A phenylalanine on a loop just past a helix is the landmark of this site on a type II toxin-antitoxin system RelE/ParE family toxin from Alphaproteobacteria. The binder is a 122-residue nanobody. Every structure and outcome here comes from computation, and none from experiment.

Target sequence: MNVRFHSRALSDLQSIHDWIAEDSPRAADNVILRIDQSISLLESFPRIGRTGLVEETREIAVPNTPYVVVYSEPDAFEIWVLRVIHGRQKYPPDGGNA

Starting nanobody: DVQLVESGGGSVQAGGSLRLSCAASGRTSSIKAMAWFRQAPGKEREFVVAINIRDGYTSYADSVKGRFTISVDNAKDTVYLQMNSLKPEDTAVYYCAASVFPSGSTGLEKYWGLGTQVTVSS

Predicted starting complex, target first:
Amino acid sequence: MNVRFHSRALSDLQSIHDWIAEDSPRAADNVILRIDQSISLLESFPRIGRTGLVEETREIAVPNTPYVVVYSEPDAFEIWVLRVIHGRQKYPPDGGNA
Amino acid sequence: DVQLVESGGGSVQAGGSLRLSCAASGRTSSIKAMAWFRQAPGKEREFVVAINIRDGYTSYADSVKGRFTISVDNAKDTVYLQMNSLKPEDTAVYYCAASVFPSGSTGLEKYWGLGTQVTVSS
Repeated sequence: MNVRFHSRALSDLQSIHDWIAEDSPRAADNVILRIDQSISLLESFPRIGRTGLVEETREIAVPNTPYVVVYSEPDAFEIWVLRVIHGRQKYPPDGGNA
Repeated sequence: DVQLVESGGGSVQAGGSLRLSCAASGRTSSIKAMAWFRQAPGKEREFVVAINIRDGYTSYADSVKGRFTISVDNAKDTVYLQMNSLKPEDTAVYYCAASVFPSGSTGLEKYWGLGTQVTVSS
């Protein structure tokens, strides 16, 4: 099983790190570590993520962070990390049109 | 090359507790991670919890978070699942899985146990 990163996912990780590191380089490192640990579990068990919003993708929430890893498993030998995003907004917004 | 044997399943009323065990044998020093999955009749196999053996990092499914706890006894090559506050929705066959470093090929190897039945009645 090979874990590969789409260029956009690498940009996502850099942006997350830089945003947090402005206030705390240590907190930024810890968040990146938690994301990496979740991806390492994906390498072992690719099906731990729920079906994603985008067809043929899956998503896992990174514990103790607001981040979600979006990935795909195009075959039995590869996992592609596609995005690392801030948790999904509820949609449609609650209470707005009730 | 790695064998997994689950035990501890059974019947319990809602609100009760059970503790599952998964004993590993064979190339246990090559185990990277272990997990519990479950499958209810007519449903797909569902993730419950996983743990990386080396660093203890764990990830729980939202449906069991706060009620289930995974633990590892490295001396016995055994993983436990403590299940508290059980609900009828937890009724399933529970499978232990192990992710194992290969001995000479590419990619991690995955091994499954035969499963143990958990039944939670109202």

Numbering runs sequentially along each chain, without an antibody scheme. The landmark, target Phe45, initially meets binder Ala35, Phe37, Ala50, Ala97, Ser99 and Lys110. Binder Lys32 and Tyr57 engage the neighboring helix. Each round alters the parent sequence, meaning the best design so far.

Q: Is predicted binding better or worse with Ala35Val?

A: Far worse. Binder Ala35, in CDR1, rests against target Phe45, and with valine no reliable pose emerges. There is probably no room for a branched side chain.

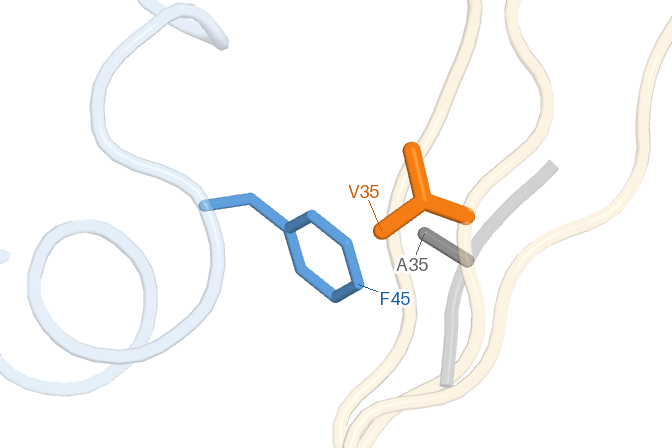
Ala35Val beside target Phe45, with the old side chain gray, the new one orange and the target blue. Only one of the repeated predictions is pictured each time, with dashes for its possible hydrogen bonds; the text follows the consensus of the predictions, so the two can differ.

Q: Is Ile51Met predicted to strengthen or weaken binding?

A: Neither; it stays about the same, and the parent sequence stands. Both side chains at this CDR2 position only graze target Leu41, which may explain the indifference.

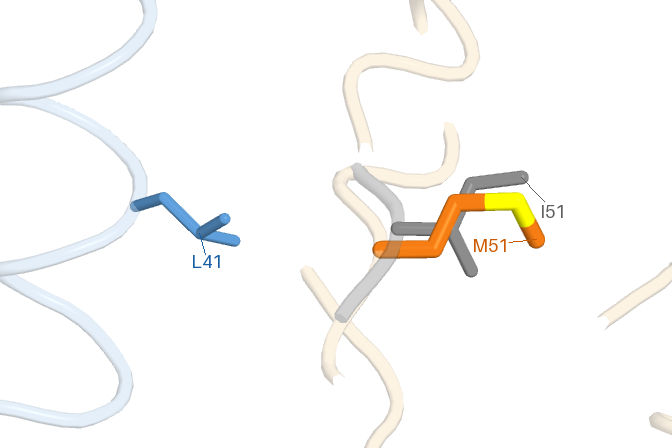
Ile51Met beside target Leu41.

Q: Does Tyr57Phe/Lys110Gln leave predicted affinity unchanged?

A: No, it increases, and both replacements enter the parent sequence. Without its hydroxyl, binder residue 57 in CDR2 trades a hydrogen bond to target Ser38 for packing, while still lying against Gln37, Leu41 and Pro63. In CDR3, residue 110 trades contact with target Phe45 for a hydrogen bond to the Ser44 backbone. Binder Lys32 also gains a salt bridge to target Glu43. Phenylalanine plausibly suits the nonpolar patch, but neither replacement can be credited alone.

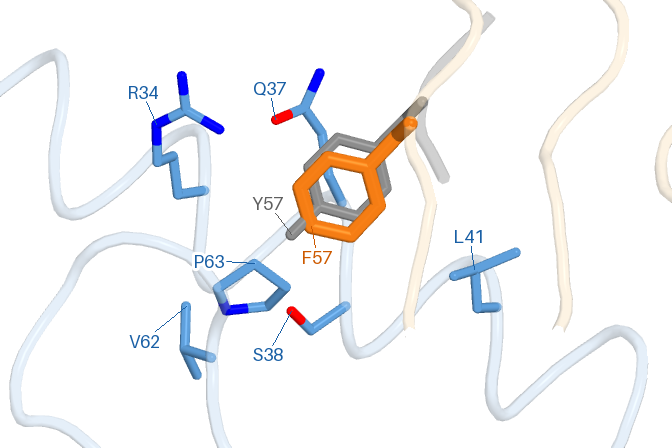
Tyr57Phe among target Gln37, Ser38, Leu41 and Pro63.

Q: Should we expect better or worse binding from Phe57Ala/Leu108Glu?

A: Far worse, most likely. Of the ring's target partners, alanine keeps only Gln37. Binder Leu108, in CDR3, lies against target Glu43; glutamate there hydrogen-bonds to target Ser44 but brings like charges together. Binder Lys32 also loses its hydrogen bonds. Lost packing and repulsion could both contribute.

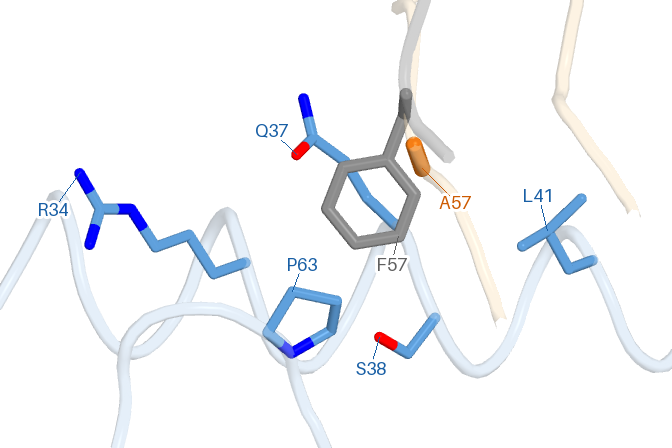
Phe57Ala with target Gln37, Ser38, Leu41 and Pro63.

Q: Does Gln110Trp strengthen or weaken modelled binding?

A: It weakens it greatly. Tryptophan keeps the hydrogen bond to the target's Ser44 backbone and adds packing against Met1, Ser44 and Phe45. These contacts do not explain the loss, a reminder that touching more need not help.

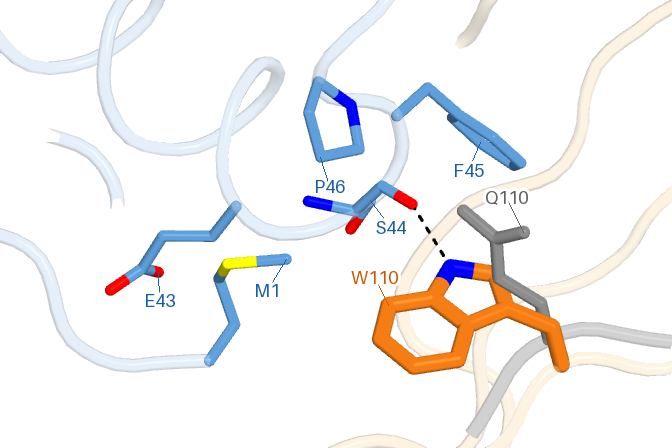
Gln110Trp with target Met1, Ser44 and Phe45.

Q: Is computed affinity intact after Asn52Val/Ala97Leu?

A: No, it drops sharply. Binder residue 52 remains at the fringe of target Leu41, and residue 97, in CDR3, still meets target Phe45. However, binder Phe37 loses that ring, and binder Lys32 loses hydrogen bonds to target Ser44 and the Ser40 backbone. Leucine may crowd the space around Phe45, though valine could share the blame.

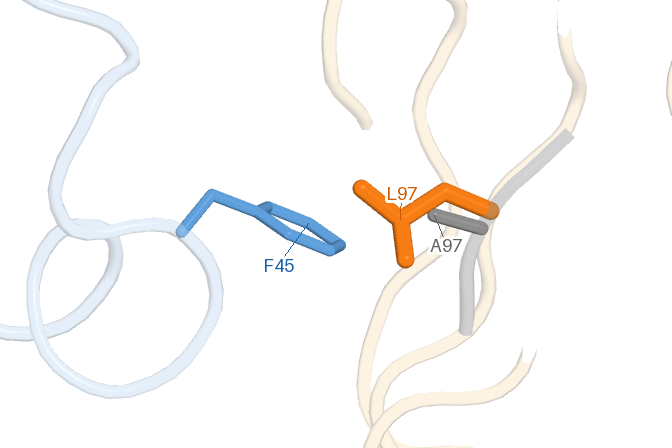
Ala97Leu beside target Phe45.

Q: Is binding likely to get better or worse with Phe57Gln?

A: Much worse, by prediction. Glutamine keeps contact with target Gln37 and hydrogen-bonds to Ser38, but lets go of Leu41 and Pro63. Since this replacement comes alone, it suggests that a polar bond cannot substitute for covering those nonpolar side chains.

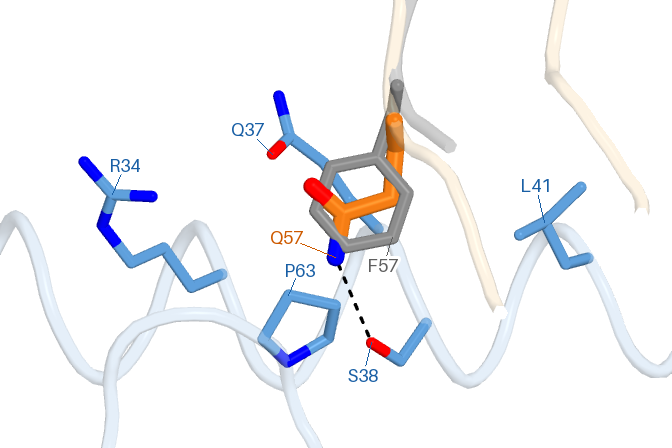
Phe57Gln with target Gln37, Ser38, Leu41 and Pro63.

Q: Is Ala50Pro/Phe57Leu expected to strengthen or weaken binding?

A: To weaken it considerably. Binder residue 50, in CDR2, extends its reach from target Leu41 to Phe45 and Ile48, while residue 57 gives up target Ser38 and Pro63. The salt bridge from binder Asp62 to target Arg50 also disappears. Proline may strain the backbone, and leucine may be a poor stand-in for a flat ring.

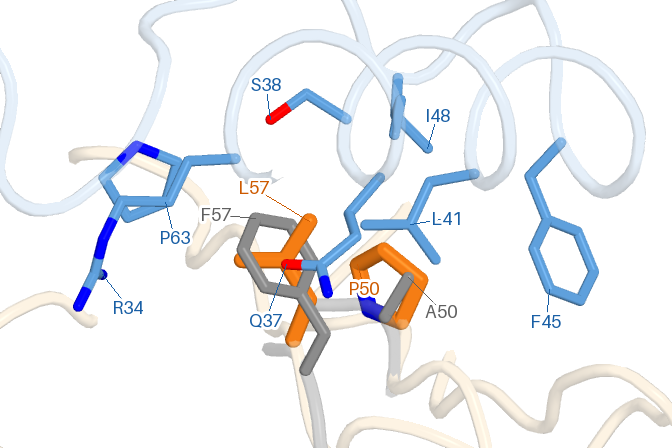
Ala50Pro/Phe57Leu with target Gln37, Leu41, Phe45, Ile48 and Pro63.

Q: Does Ala35Ile/Gln110Met preserve predicted affinity?

A: No, it falls steeply, and the nanobody cannot be placed with confidence. Methionine lacks the amide that glutamine offers the target's Ser44 backbone, and isoleucine adds bulk where alanine meets target Phe45. Given Ala35Val, crowding alone might suffice.

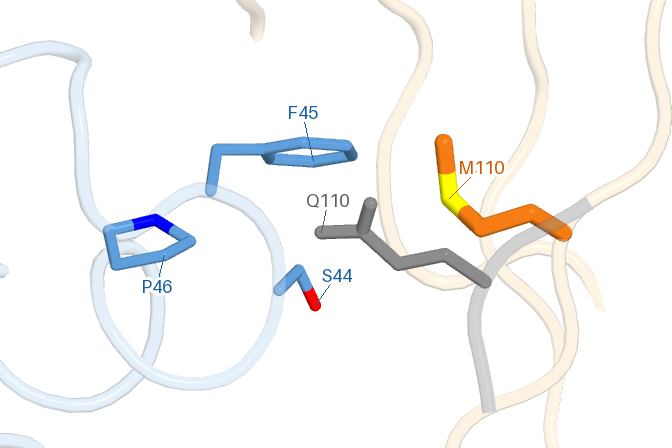
Gln110Met with target Ser44, Phe45 and Pro46.

Q: Does modelled binding get better or worse with Asn52Asp/Phe57Leu?

A: Worse. Aspartate, like asparagine, only brushes target Ser40 and Leu41. Leucine this time holds target Gln37 and Pro63 but loses Ser38 and Leu41, and binder Lys32 loses its salt bridge. In both rounds leucine covers only part of the ring's patch, a plausible cost, although it is never tested alone.

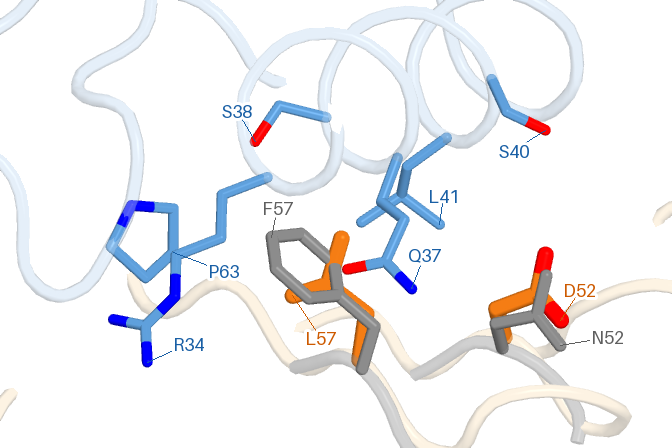
Asn52Asp/Phe57Leu with target Gln37, Ser40, Leu41 and Pro63.

Q: Is Lys32Ala/Gln110Trp predicted to tighten or loosen binding?

A: To loosen it severely, leaving no trustworthy pose. Alanine cannot reproduce the CDR1 lysine's hydrogen bonds to target Ser40 and Ser44 or its salt bridge to Glu43. Yet Gln110Trp is very damaging by itself, so this round cannot establish the lysine's worth.

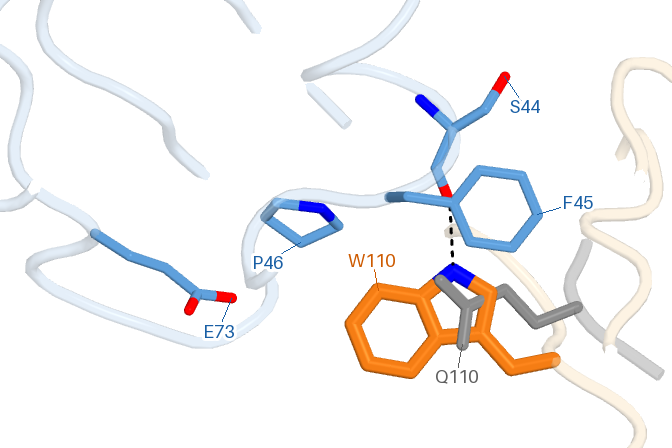
Gln110Trp with target Ser44, Phe45, Pro46 and Glu73.

Q: Does Ser99Asn leave expected affinity intact?

A: No, it drops a long way. In CDR3, asparagine retains serine's contacts with target Ser44 and Phe45 and adds a hydrogen bond to the Ser44 backbone. Meanwhile, binder Lys32 loses its bonds to target Ser40 and Glu43. The larger side chain apparently gains locally at a neighbor's expense.

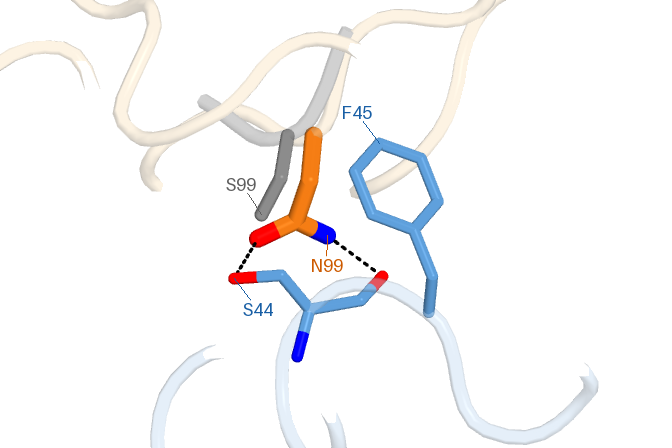
Ser99Asn beside target Ser44 and Phe45.

Q: Should binding be better or worse with Asn52Leu/Arg54Lys?

A: Better, by prediction, and both replacements join the parent sequence. Where asparagine hardly reaches the helix, leucine settles against target Gln37, Ser40 and Leu41, although binder Lys32 loses its hydrogen bond to target Ser44. Binder residue 54 makes no lasting target contact in either form. The new nonpolar packing is the likelier cause, but it is not isolated.

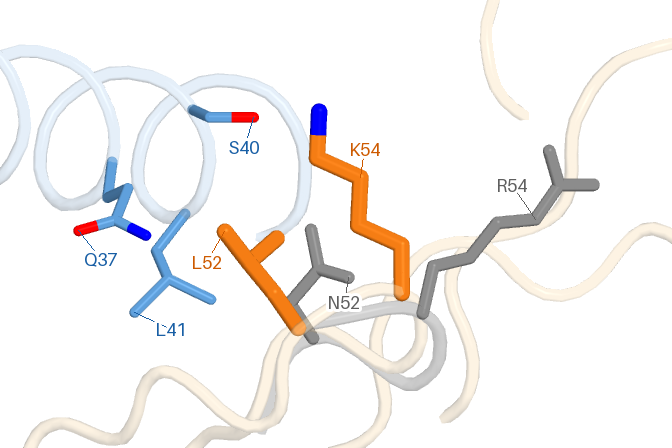
Asn52Leu/Arg54Lys with target Gln37, Ser40 and Leu41.

Q: Does Thr58Ala strengthen or weaken computed binding?

A: It strengthens it, and the parent sequence takes the replacement. Either side chain at this CDR2 position merely skims target Pro63, so direct contacts do not explain the gain. Binder Ala50 regains contact with target Phe45, perhaps through a small shift in seating.

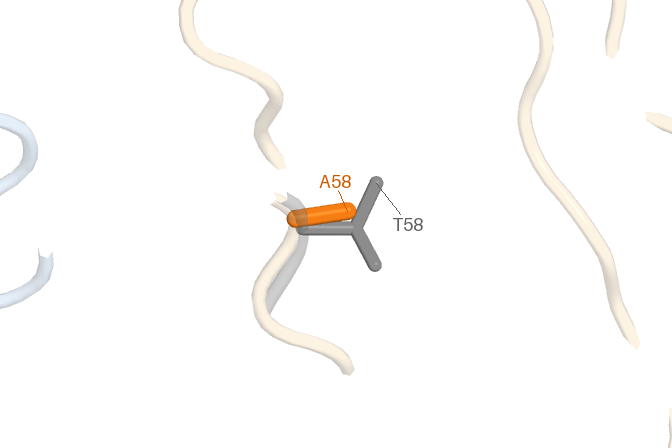
Thr58Ala, with no target residue near enough to draw.

Q: Is predicted affinity maintained with Ala33Glu/Leu108Tyr?

A: No, it declines heavily. Tyrosine lies against target Glu43 as leucine does. Binder Ala33, in CDR1, scarcely meets the target, whereas glutamate presses against target Leu41 and Phe45 and hydrogen-bonds to Ser44. Binder Ala50 loses both those nonpolar partners, and binder Phe37 loses target Ile48. A charge intruding into nonpolar packing is a reasonable suspect, though tyrosine may contribute.

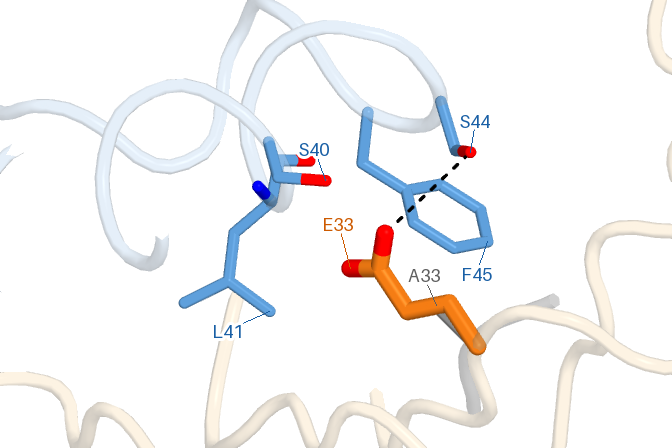
Ala33Glu with target Ser40, Leu41, Ser44 and Phe45.

Q: Is the binding prediction better or worse for Leu52Phe/Ser99Leu?

A: Far worse, with no dependable pose. Phenylalanine may be too large for leucine's place on the target helix, while leucine at binder position 99 adds bulk near target Phe45 and removes the hydroxyl available to Ser44. Either could be responsible.

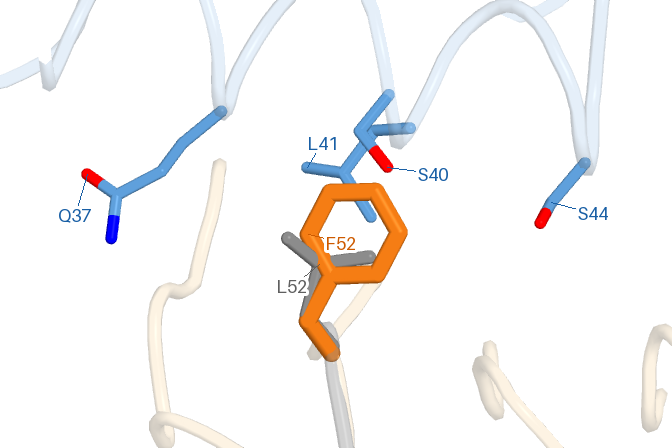
Leu52Phe laid onto the parent sequence's pose, with target Gln37, Ser40, Leu41 and Ser44.

The best design overall carries Asn52Leu/Arg54Lys/Tyr57Phe/Thr58Ala/Lys110Gln. It is predicted to bind far better than the starting nanobody, with a confidently modelled interface.

Final sequence: DVQLVESGGGSVQAGGSLRLSCAASGRTSSIKAMAWFRQAPGKEREFVVAILIKDGFASYADSVKGRFTISVDNAKDTVYLQMNSLKPEDTAVYYCAASVFPSGSTGLEQYWGLGTQVTVSS

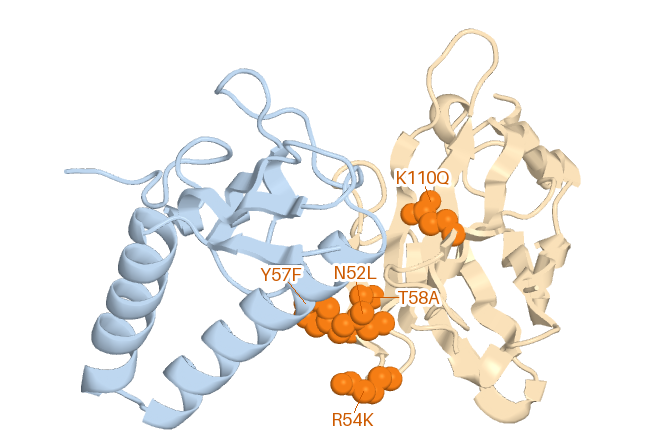
The final complex, with the target pale blue, the binder pale orange and side chains that differ from the start as orange spheres.

Around target Phe45, the predictions favor small binder residues: alanine at 33, 35, 50 and 97, and serine at 99, with the evidence cleanest at 35 and 99. Beside them, framework Phe37 and Phe47 cover target Ile48. Along the helix near target Leu41, they favor nonpolar packing from binder Phe57 and probably Leu52, with alanine at 58.

The favored polar contacts join binder Lys32 to target Ser40 and Glu43, binder Gln110 to the target's Ser44 backbone, and binder Asp55 and Asp62 to target Gln37 and Arg50, respectively. The predictions discourage extra bulk around target Phe45, tryptophan at binder position 110 and loss of the ring at 57. Less certainly, they also argue against negative charge at binder positions 33 and 108.